Engineer: A phenylalanine stands out from a short helix on our target, an Elapor1/2 TNF receptor-like domain-containing protein from Metastrongylidae. The sequence may cover just one domain, and the design is an 83-residue minibinder.

Target: MGVTMSQTYRIVKRLAFTRECSLCPPGTSSEGGAAECIPCAPGYFSPKGAAKCGKCPQTHFSGPKAEHCLERPACRFTDFYPVTEPCINGTTRTIYKKIQPALCRDDIPESVKLPPPSAFRPCPPCNPGMAKDAKGICAFCPAQHFSQGEGQLVINDD

Starting binder: GSVEEILRDAKEFLRELGYDVSRYRIRIYFWNSGGREFYMVILIPRDPARYPYEDWKRVFMLKEGGRFRKLSPEEWERLMLSQ

Predicted complex (target, then binder):
């Protein structure tokens, strides 16, 4: 008696939420029969109620759970960073690489082109925290010592 | 400096500029030359709803004589091309 009414109430509440089929929210999809919609991966998108996430065109990009793709911006000088090439025969030069993630497009005339390599120059000193030893080889500075050096790093802080 | 020191110093200056660094993944393109340290800092929002490319912050910084200053993108370009 009370158990029947309590069971009916629980069933109606659960079924009203779980038995009502709702469209997947934007940025998610379901091919059917799912308890949950699956978020679109980066590079994909979905309008409300889609069965599958669509792939962004190559001229566009998206983050996770995207409803729309965004146009990739034109590359600017600040989309490139300098890299010192390995030292060969006492000389090196600076080249440029695109920052990562590489979102800007370089296939349109508005984009700044990859800057050309620099002129060759004498190799820089050791990396920071290092100095040349008596044999001319870079070694880490001992305790209580430092070297500013010349060098480069790419640091990722997750 | 070590990687840890470079990152710590950069975060400290970013906080002085008013950034809440805990909201971002941080990528630093670092190099030094001629007693000057150059930082191109990319701040990528941790919140995926803020992931659009336009929401990324780029902060250009120079450390010289133990002091940081922020550079404009134009100043950065001039300095890079003069290397």
């Amino acid at each position: 008696m009370g158990v029947t009414m309590s069971q009916t109430y629980r069933i109606v509440k659960r079924l009203a939420f779980t038995r009502e089929c709702s469209l997947c929210p934007p940025g998610t999809s379901s091919e059917g029969g799912a308890a949950e919609c699956i978020p679109c991966a980066p590079g994909y998108f979905s309008p409300k109620g889609a069965a599958k996430c669509g792939k962004c065109p190559q001229t566009h990009f998206s983050g996770p759970k995207a409803e729309h793709c965004l146009e990739r911006p034109a590359c600017r000088f600040t989309d490139f960073y300098p890299v010192t090439e390995p030292c060969i025969n006492g000389t090196t030069r600076t080249i440029y690489k695109k920052i990562q993630p590489a979102l800007c497009r370089d296939d349109i005339p508005e984009s700044v082109k990859l800057p050309p390599p620099s002129a060759f120059r004498p190799c820089p000193p050791c990396n920071p925290g290092m100095a040349k030893d008596a044999k001319g080889i870079c070694a880490f500075c001992p305790a209580q010592h430092f070297s500013q050096g010349e060098g480069q790093l790419v640091i990722n802080d997750d | 400096g070590s990687v840890e020191e470079i990152l710590r110093d950069a975060k400290e200056f970013l906080r002085e500029l008013g950034y809440d660094v805990s909201r971002y993944r941080i990528r630093i393109y670092f190099w030094n030359s001629g007693g000057r340290e150059f930082y191109m800092v990319i701040l990528i929002p941790r919140d995926p709803a803020r992931y659009p490319y336009e929401d990324w912050k780029r902060v250009f910084m120079l450390k010289e004589g133990g002091r940081f200053r922020k550079l404009s993108p134009e100043e950065w370009e001039r300095l890079m091309l003069s290397q």

How do they meet?

Analyst: That phenylalanine, target F77, lies against the binder's second helix, while the binder's first strand pairs with the target strand running from G151 to D157. Every structure and outcome here comes from computation, with nothing measured experimentally.

Engineer: What happens with P48N/Y53P, in a binder loop?

Analyst: Predicted affinity is essentially unchanged, so the starting design remains the running best. Asparagine at binder position 48 touches target P64 as the proline does. Replacing Y53 gives up target F61 but keeps L103, suggesting that the F61 contact contributes little here.

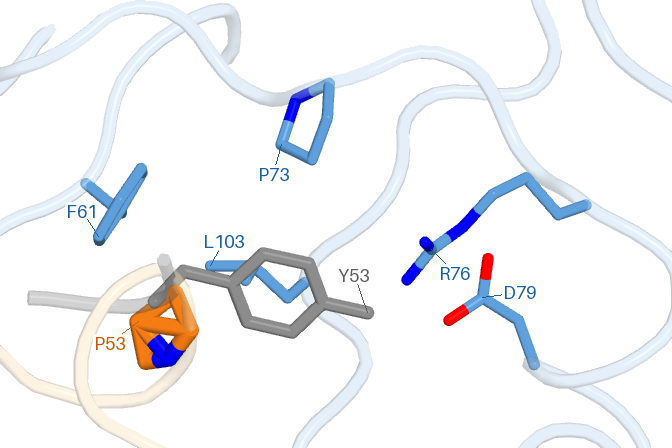
Y53P near target F61 and L103, with the old side chain gray, the new one orange and target residues blue. These views use one predicted model apiece and draw its polar contacts as dashes; some don't hold up in repeat predictions, and the text doesn't count them.

Engineer: And Y29L, in the first strand?

Analyst: That gives a predicted loss and is dropped. Binder Y29 rests against target Y81, I99 and V154 and hydrogen-bonds to the Q100 backbone. Leucine keeps Y81 and V154, but it is shorter and has no hydroxyl. Binder I42 picks up I99, apparently without making up for the tyrosine's reach and hydrogen bond.

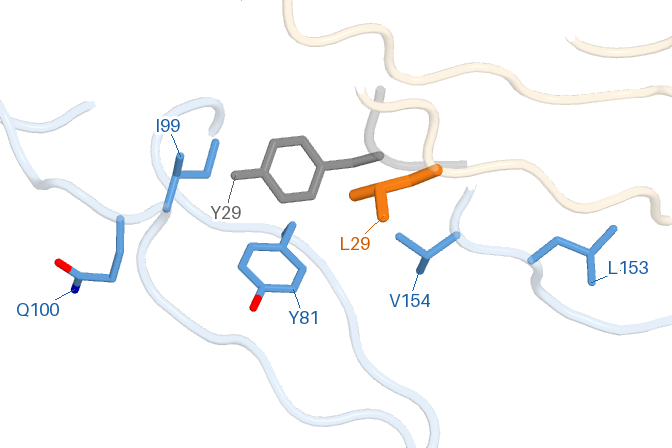
Y29L among target Y81, I99, Q100 and V154.

Engineer: How does Y53F/E54M fare?

Analyst: It comes out level in the calculation, and the running best stands. In this binder loop, F53 keeps target L103 but leaves F61. Methionine takes up F61, whereas the original E54 only grazes target L70. One greasy contact may simply stand in for another.

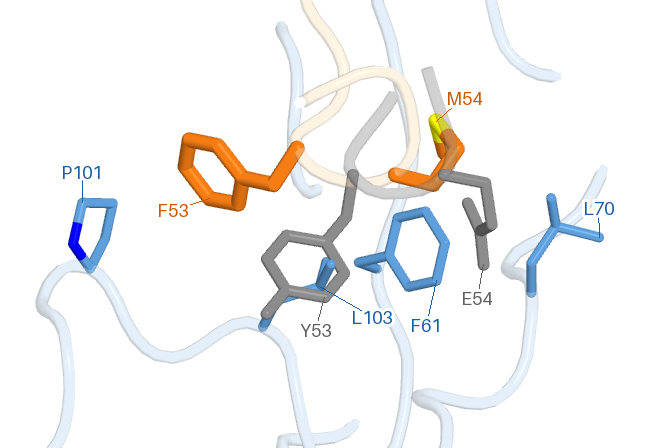
Y53F/E54M near target F61, L70 and L103, with the old binder laid onto the new pose.

Engineer: What about I42A/E77A?

Analyst: Predicted affinity decreases, so neither is kept. Binder I42, in the second strand, brushes target I99, and alanine falls short of it. In the second helix, binder A77 still touches target F77, but neighboring W76 no longer does. Thinner cover over that ring could matter, though the replacements cannot be judged separately.

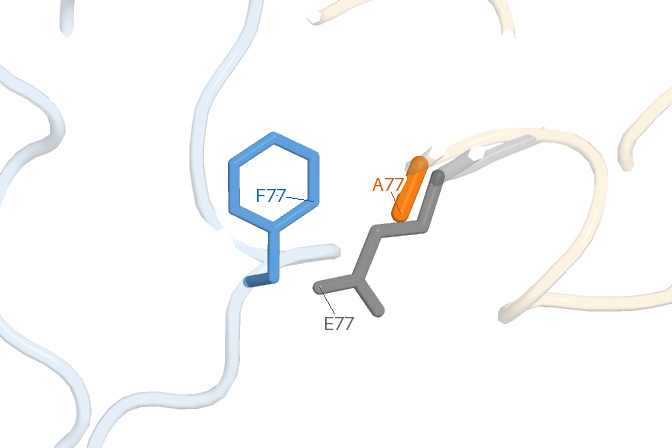
Binder E77A beside target F77.

Engineer: What does E54D/R58M do?

Analyst: It brings a large predicted loss and is discarded. The variant has no reliable placement, so only the old contacts can guide us. Binder R58, in the third strand, hydrogen-bonds to the side chain and backbone of target T78 and forms a salt bridge with D79, despite the nearby positive R76. Methionine cannot reproduce that. This seems a likelier cause than shortening E54 in the loop, but neither appears alone.

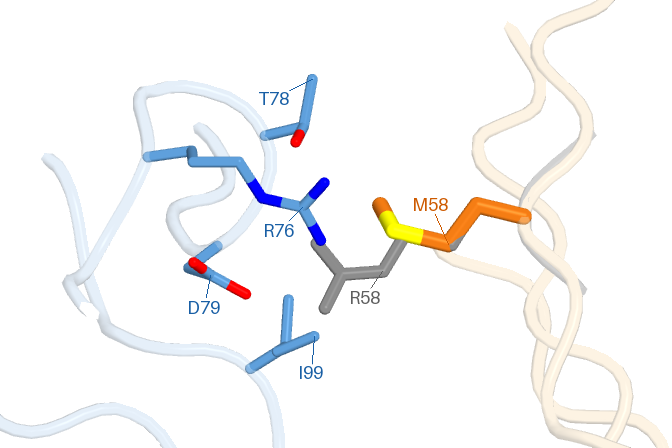
R58M near target R76, T78 and D79, with the variant laid onto the earlier design's pose.

Engineer: And the loop replacement R46Y?

Analyst: Predicted affinity holds steady, and the running best is unchanged. Binder R46 hydrogen-bonds to the backbone of target D158, and tyrosine does too, so a positive charge seems unnecessary here.

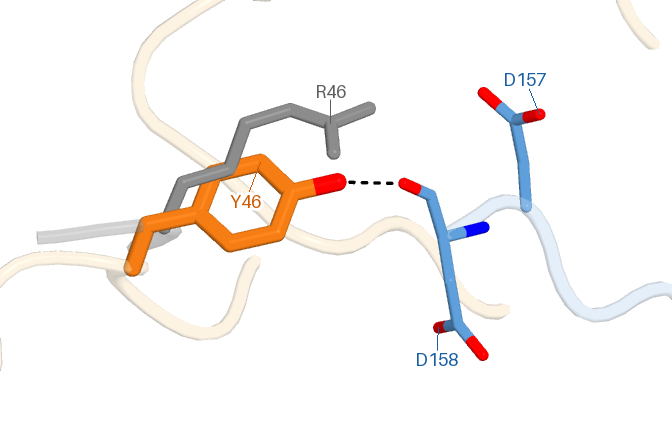
R46Y beside target D157 and D158.

Engineer: How about F60K, in the third strand?

Analyst: The calculation strongly disfavors it, and it is left behind. Binder F60 lies against target T78, while the lysine variant yields no trustworthy complex. A flexible, charged side chain probably makes a poor substitute for that flat, nonpolar surface, and it might also unsettle the binder's own fold.

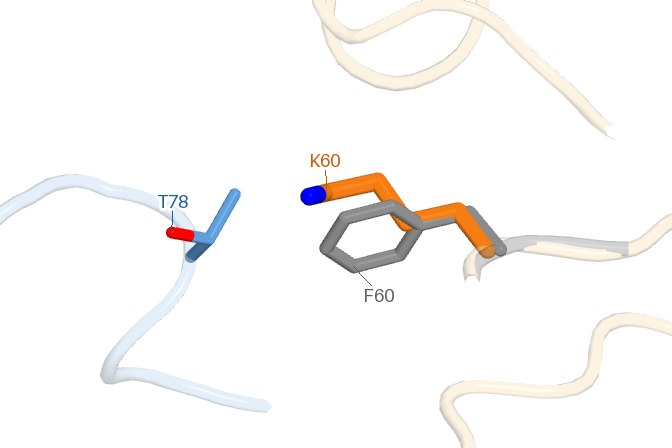
F60K by target T78, with the variant laid onto the earlier design's pose.

Engineer: What comes of Y29L/Y53F together?

Analyst: Predicted affinity is lower, and the pair is dropped. Binder L29 again loses target I99 and the bond to Q100, while F53 has no lasting hold on target F61 or L103. Since Y29L is disfavored alone, it could account for this round.

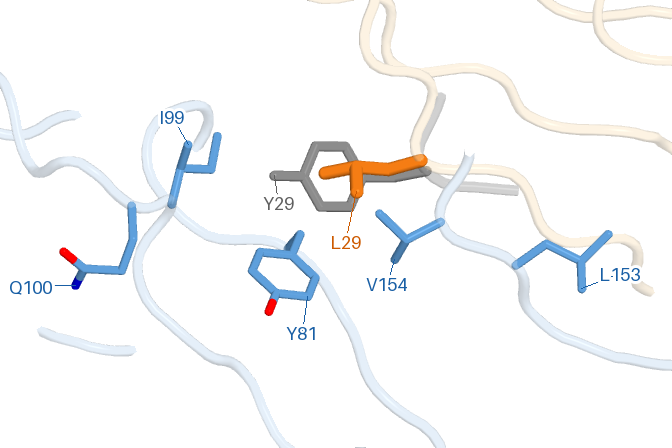
Y29L with target Y81, I99, Q100 and V154.

Engineer: And L7V, in the first helix?

Analyst: There is no real predicted change, so leucine stays. Binder L7 touches target D157, and valine touches both D157 and I155. Either nonpolar side chain appears adequate, and the extra contact brings no evident benefit.

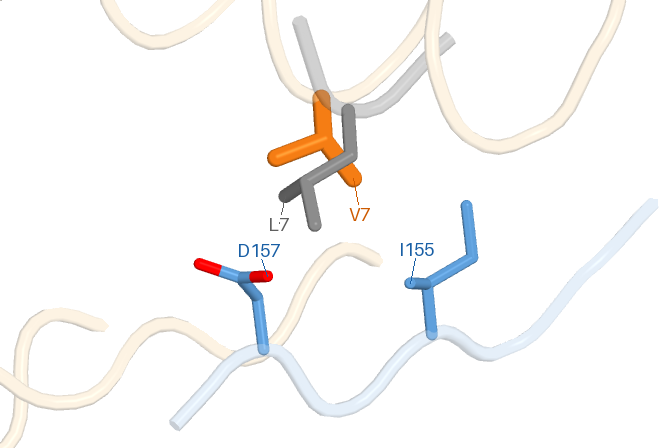
L7V against target I155 and D157.

Engineer: What follows from F30Y/E77D?

Analyst: Predicted affinity decreases sharply, and both are discarded. Binder F30 pairs with target L153 through the backbone and leans on its side chain, while binder E77 lies against target F77. The variant cannot be placed with confidence. A hydroxyl may suit the greasy surroundings of L153 poorly, and aspartate is shorter than glutamate and less suited to a helix. Either could be responsible.

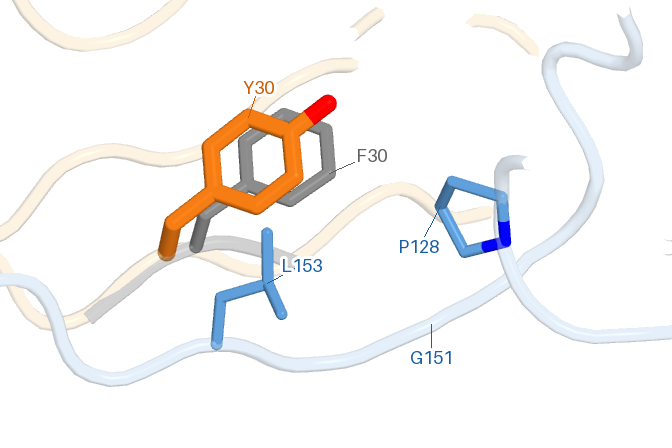
F30Y near target P128, G151 and L153.

Engineer: What about R27Q/Y29P, both in the first strand?

Analyst: The pair is disfavored by the calculation and is not kept. Binder Q27 retains the arginine's contact with target V154 and its hydrogen bond to N156, but neither new residue bonds to the Q100 backbone. Of the tyrosine's partners, P29 keeps only target Y81, and proline also fits strands poorly. New contacts from binder L7, M40 and I42 apparently fail to compensate, though the blame cannot be divided.

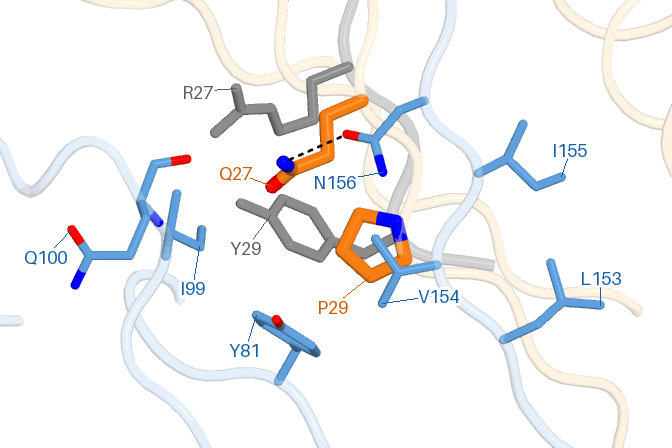
R27Q/Y29P facing target Y81, I99, Q100, V154 and N156.

Engineer: How does L7R/Y53S turn out?

Analyst: As a predicted loss, leaving the running best in place. In the first helix, R7 trades the leucine's contact with target D157 for I155 and a hydrogen bond to the N156 backbone, and binder R46 gains a salt bridge with D157. In the loop, S53 lets go of target F61 and L103. Lost nonpolar contact may outweigh the new polar ones, but neither replacement is isolated.

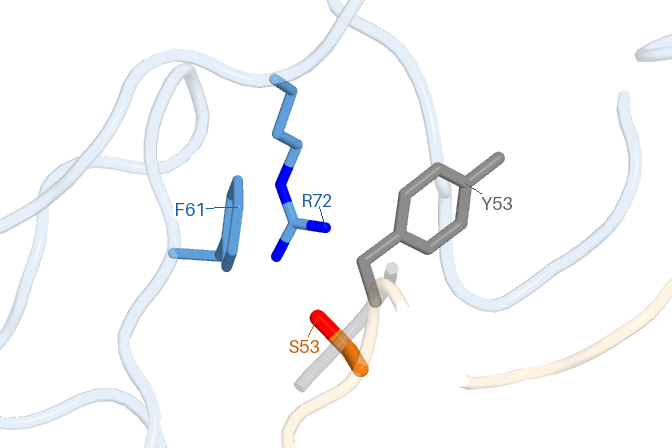
Y53S with target F61 and R72, with the old binder laid onto the new pose.

Engineer: And I26M/I42K?

Analyst: Predicted affinity stays about the same, so neither is adopted. Binder M26, in the first strand, preserves the backbone pairing with target D157 and adds some contact there. In the second strand, K42 only skims target I99, Q100 and P101, much as isoleucine skims I99. Neither side chain seems to bear much load.

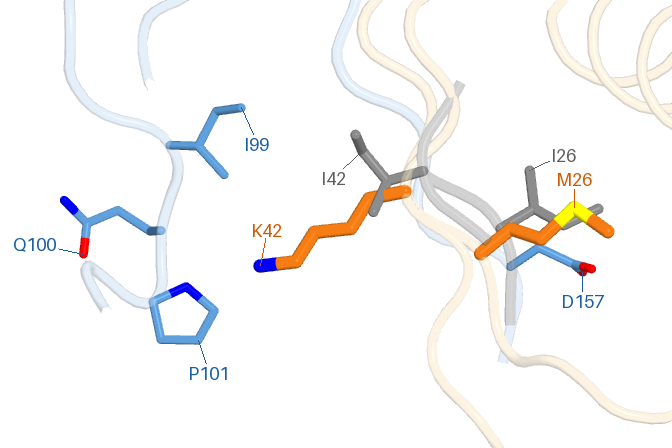
I26M/I42K near target I99, Q100, P101 and D157.

Engineer: What does R27K/S33K do in the first strand?

Analyst: Predicted affinity increases, making this the running best. Binder K27 keeps the hydrogen bond to the target Q100 backbone and still touches N156, but loses the bond to N156 and the V154 contact. K33 lies along target E150, which serine hardly reaches, although it also approaches the positive R121. Binder W31 gains a hydrogen bond to E150, while N32 loses one to target G151. A lysine beside an acidic residue plausibly helps, but the credit belongs to the pair.

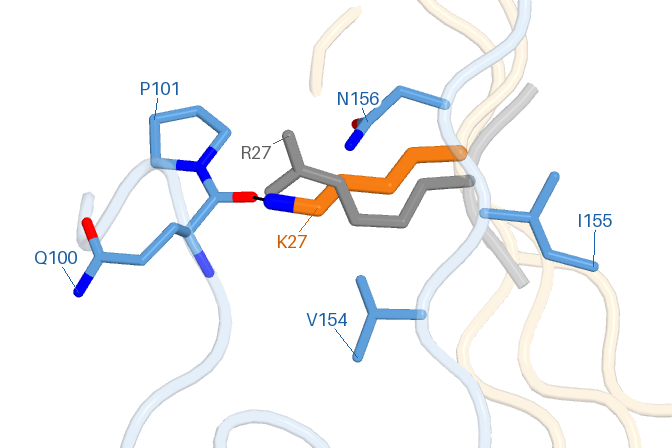
R27K near target Q100, V154 and N156.

Engineer: What happens when N32G is added?

Analyst: There is a predicted gain, and the running best now carries R27K/N32G/S33K. Asparagine and glycine at this binder strand position both pair with target G151 through the backbone, so the contacts do not explain the difference.

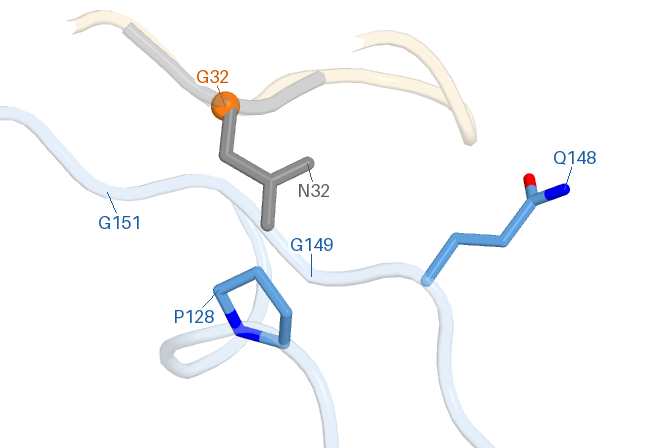
N32G beside target Q148, G149 and G151.

Engineer: And V3P, near the start of the first helix?

Analyst: The calculation is indifferent, so valine stays. Binder P3 keeps the contact with target I155 and adds L153, while binder G34 gains a backbone bond to target G149. Proline is often tolerated in a helix's first turn, which may be why it costs nothing apparent.

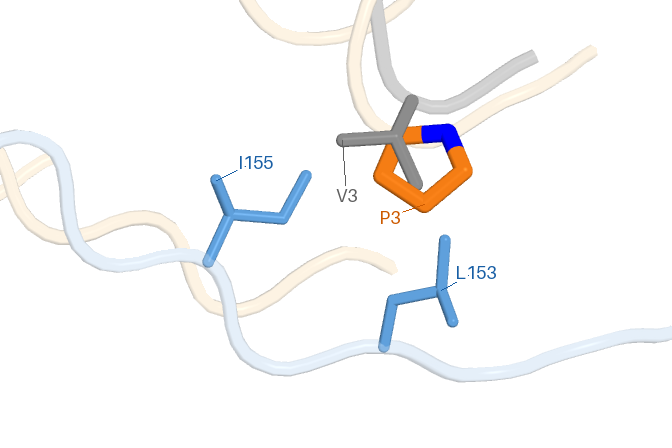
V3P against target L153 and I155.

Engineer: What about G32N/D47G?

Analyst: Predicted affinity is higher, and this becomes the running best. Restored in the strand, binder N32 keeps the backbone pairing with target G151 and adds a side-chain bond to it. Binder W31 trades target E150 for a hydrogen bond to T84, and K33 settles against target R121. Neither aspartate nor glycine at binder position 47 holds the target, but nearby R50 gains a backbone bond to target G63, while Y53 leaves F61.

Only D47G separates this design from the earlier R27K/S33K one, which points to the glycine as the useful change. It may let the loop bend toward the target.

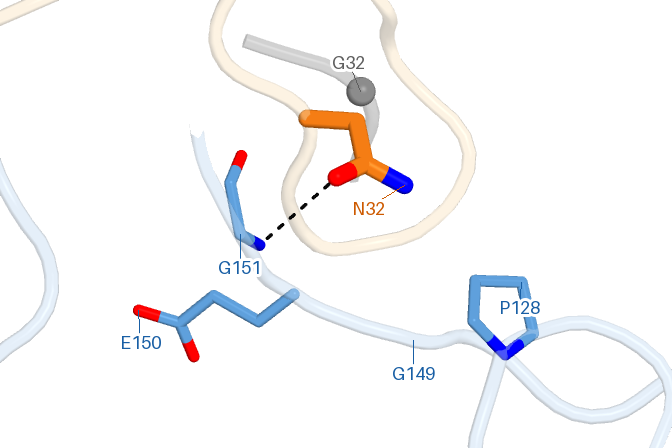
G32N near target G149, E150 and G151.

Engineer: How does I28Y/M80Y fare?

Analyst: It produces a predicted loss and is dropped. In the first strand, binder Y28 keeps the backbone pairing with target I155 and adds side-chain contact. In the second helix, Y80 adds target Y81 to the methionine's F77 and P82. However, binder I6 loses target I155, K33 loses R121 and M40 loses I99. The bulky rings may displace their neighbors, though either could be the cause.

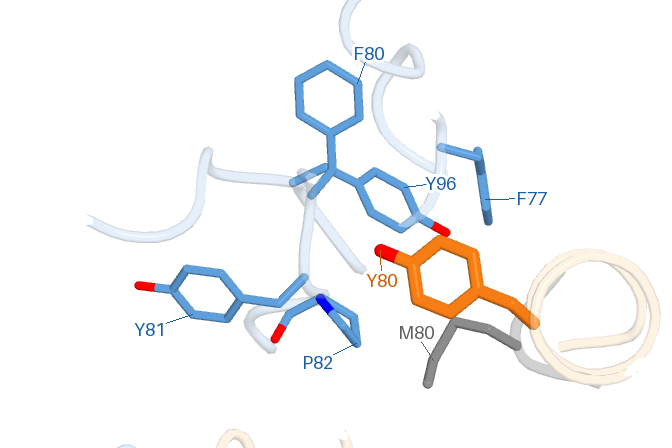
Binder M80Y among target F77, F80, Y81 and P82.

Engineer: Which design is best overall?

Analyst: The one carrying R27K/S33K/D47G, with a confidently modelled interface and a large predicted gain over the start.

Final binder: GSVEEILRDAKEFLRELGYDVSRYRIKIYFWNKGGREFYMVILIPRGPARYPYEDWKRVFMLKEGGRFRKLSPEEWERLMLSQ

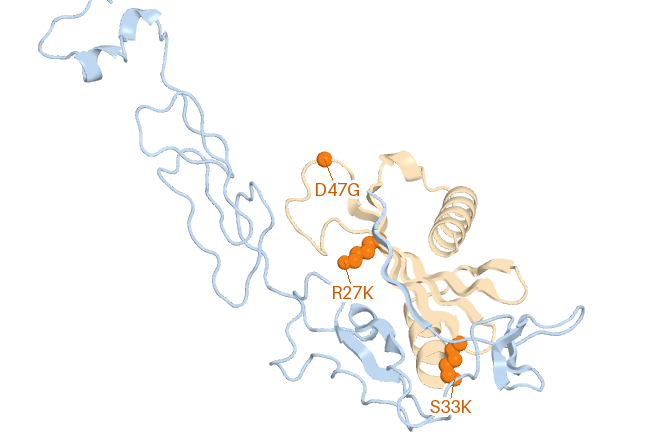
The whole final complex, with the target pale blue, the binder pale orange and side chains that differ from the start as orange spheres.

Engineer: So what does this target want from a binder?

Analyst: The predictions favor a strand whose backbone, at binder positions 26, 28, 30 and 32, pairs with target D157, I155, L153 and G151. Along it, they favor tyrosine at 29, spanning target Y81, I99 and V154 and bonding to Q100, and the combination of lysines at 27 and 33, beside target Q100 and E150.

At target T78 and D79, the favored designs keep an aromatic F60 and a positive, hydrogen-bonding R58, and they cover target F77 with binder W76, E77, M80 and L81. Glycine is favored at binder position 47, with the loop residues 50 to 53 spread over target F61, G63, H68 and L103.

The calculation argues against leucine at binder position 29 and lysine at 60. With less certainty, since these changes come in pairs, it also argues against proline at 29, removing R58, shortening E77, arginine at 7 with serine at 53, and tyrosine at 28, 30 or 80. Binder positions 3, 26, 46 and 48 look more forgiving, and added contacts alone do not ensure higher predicted affinity.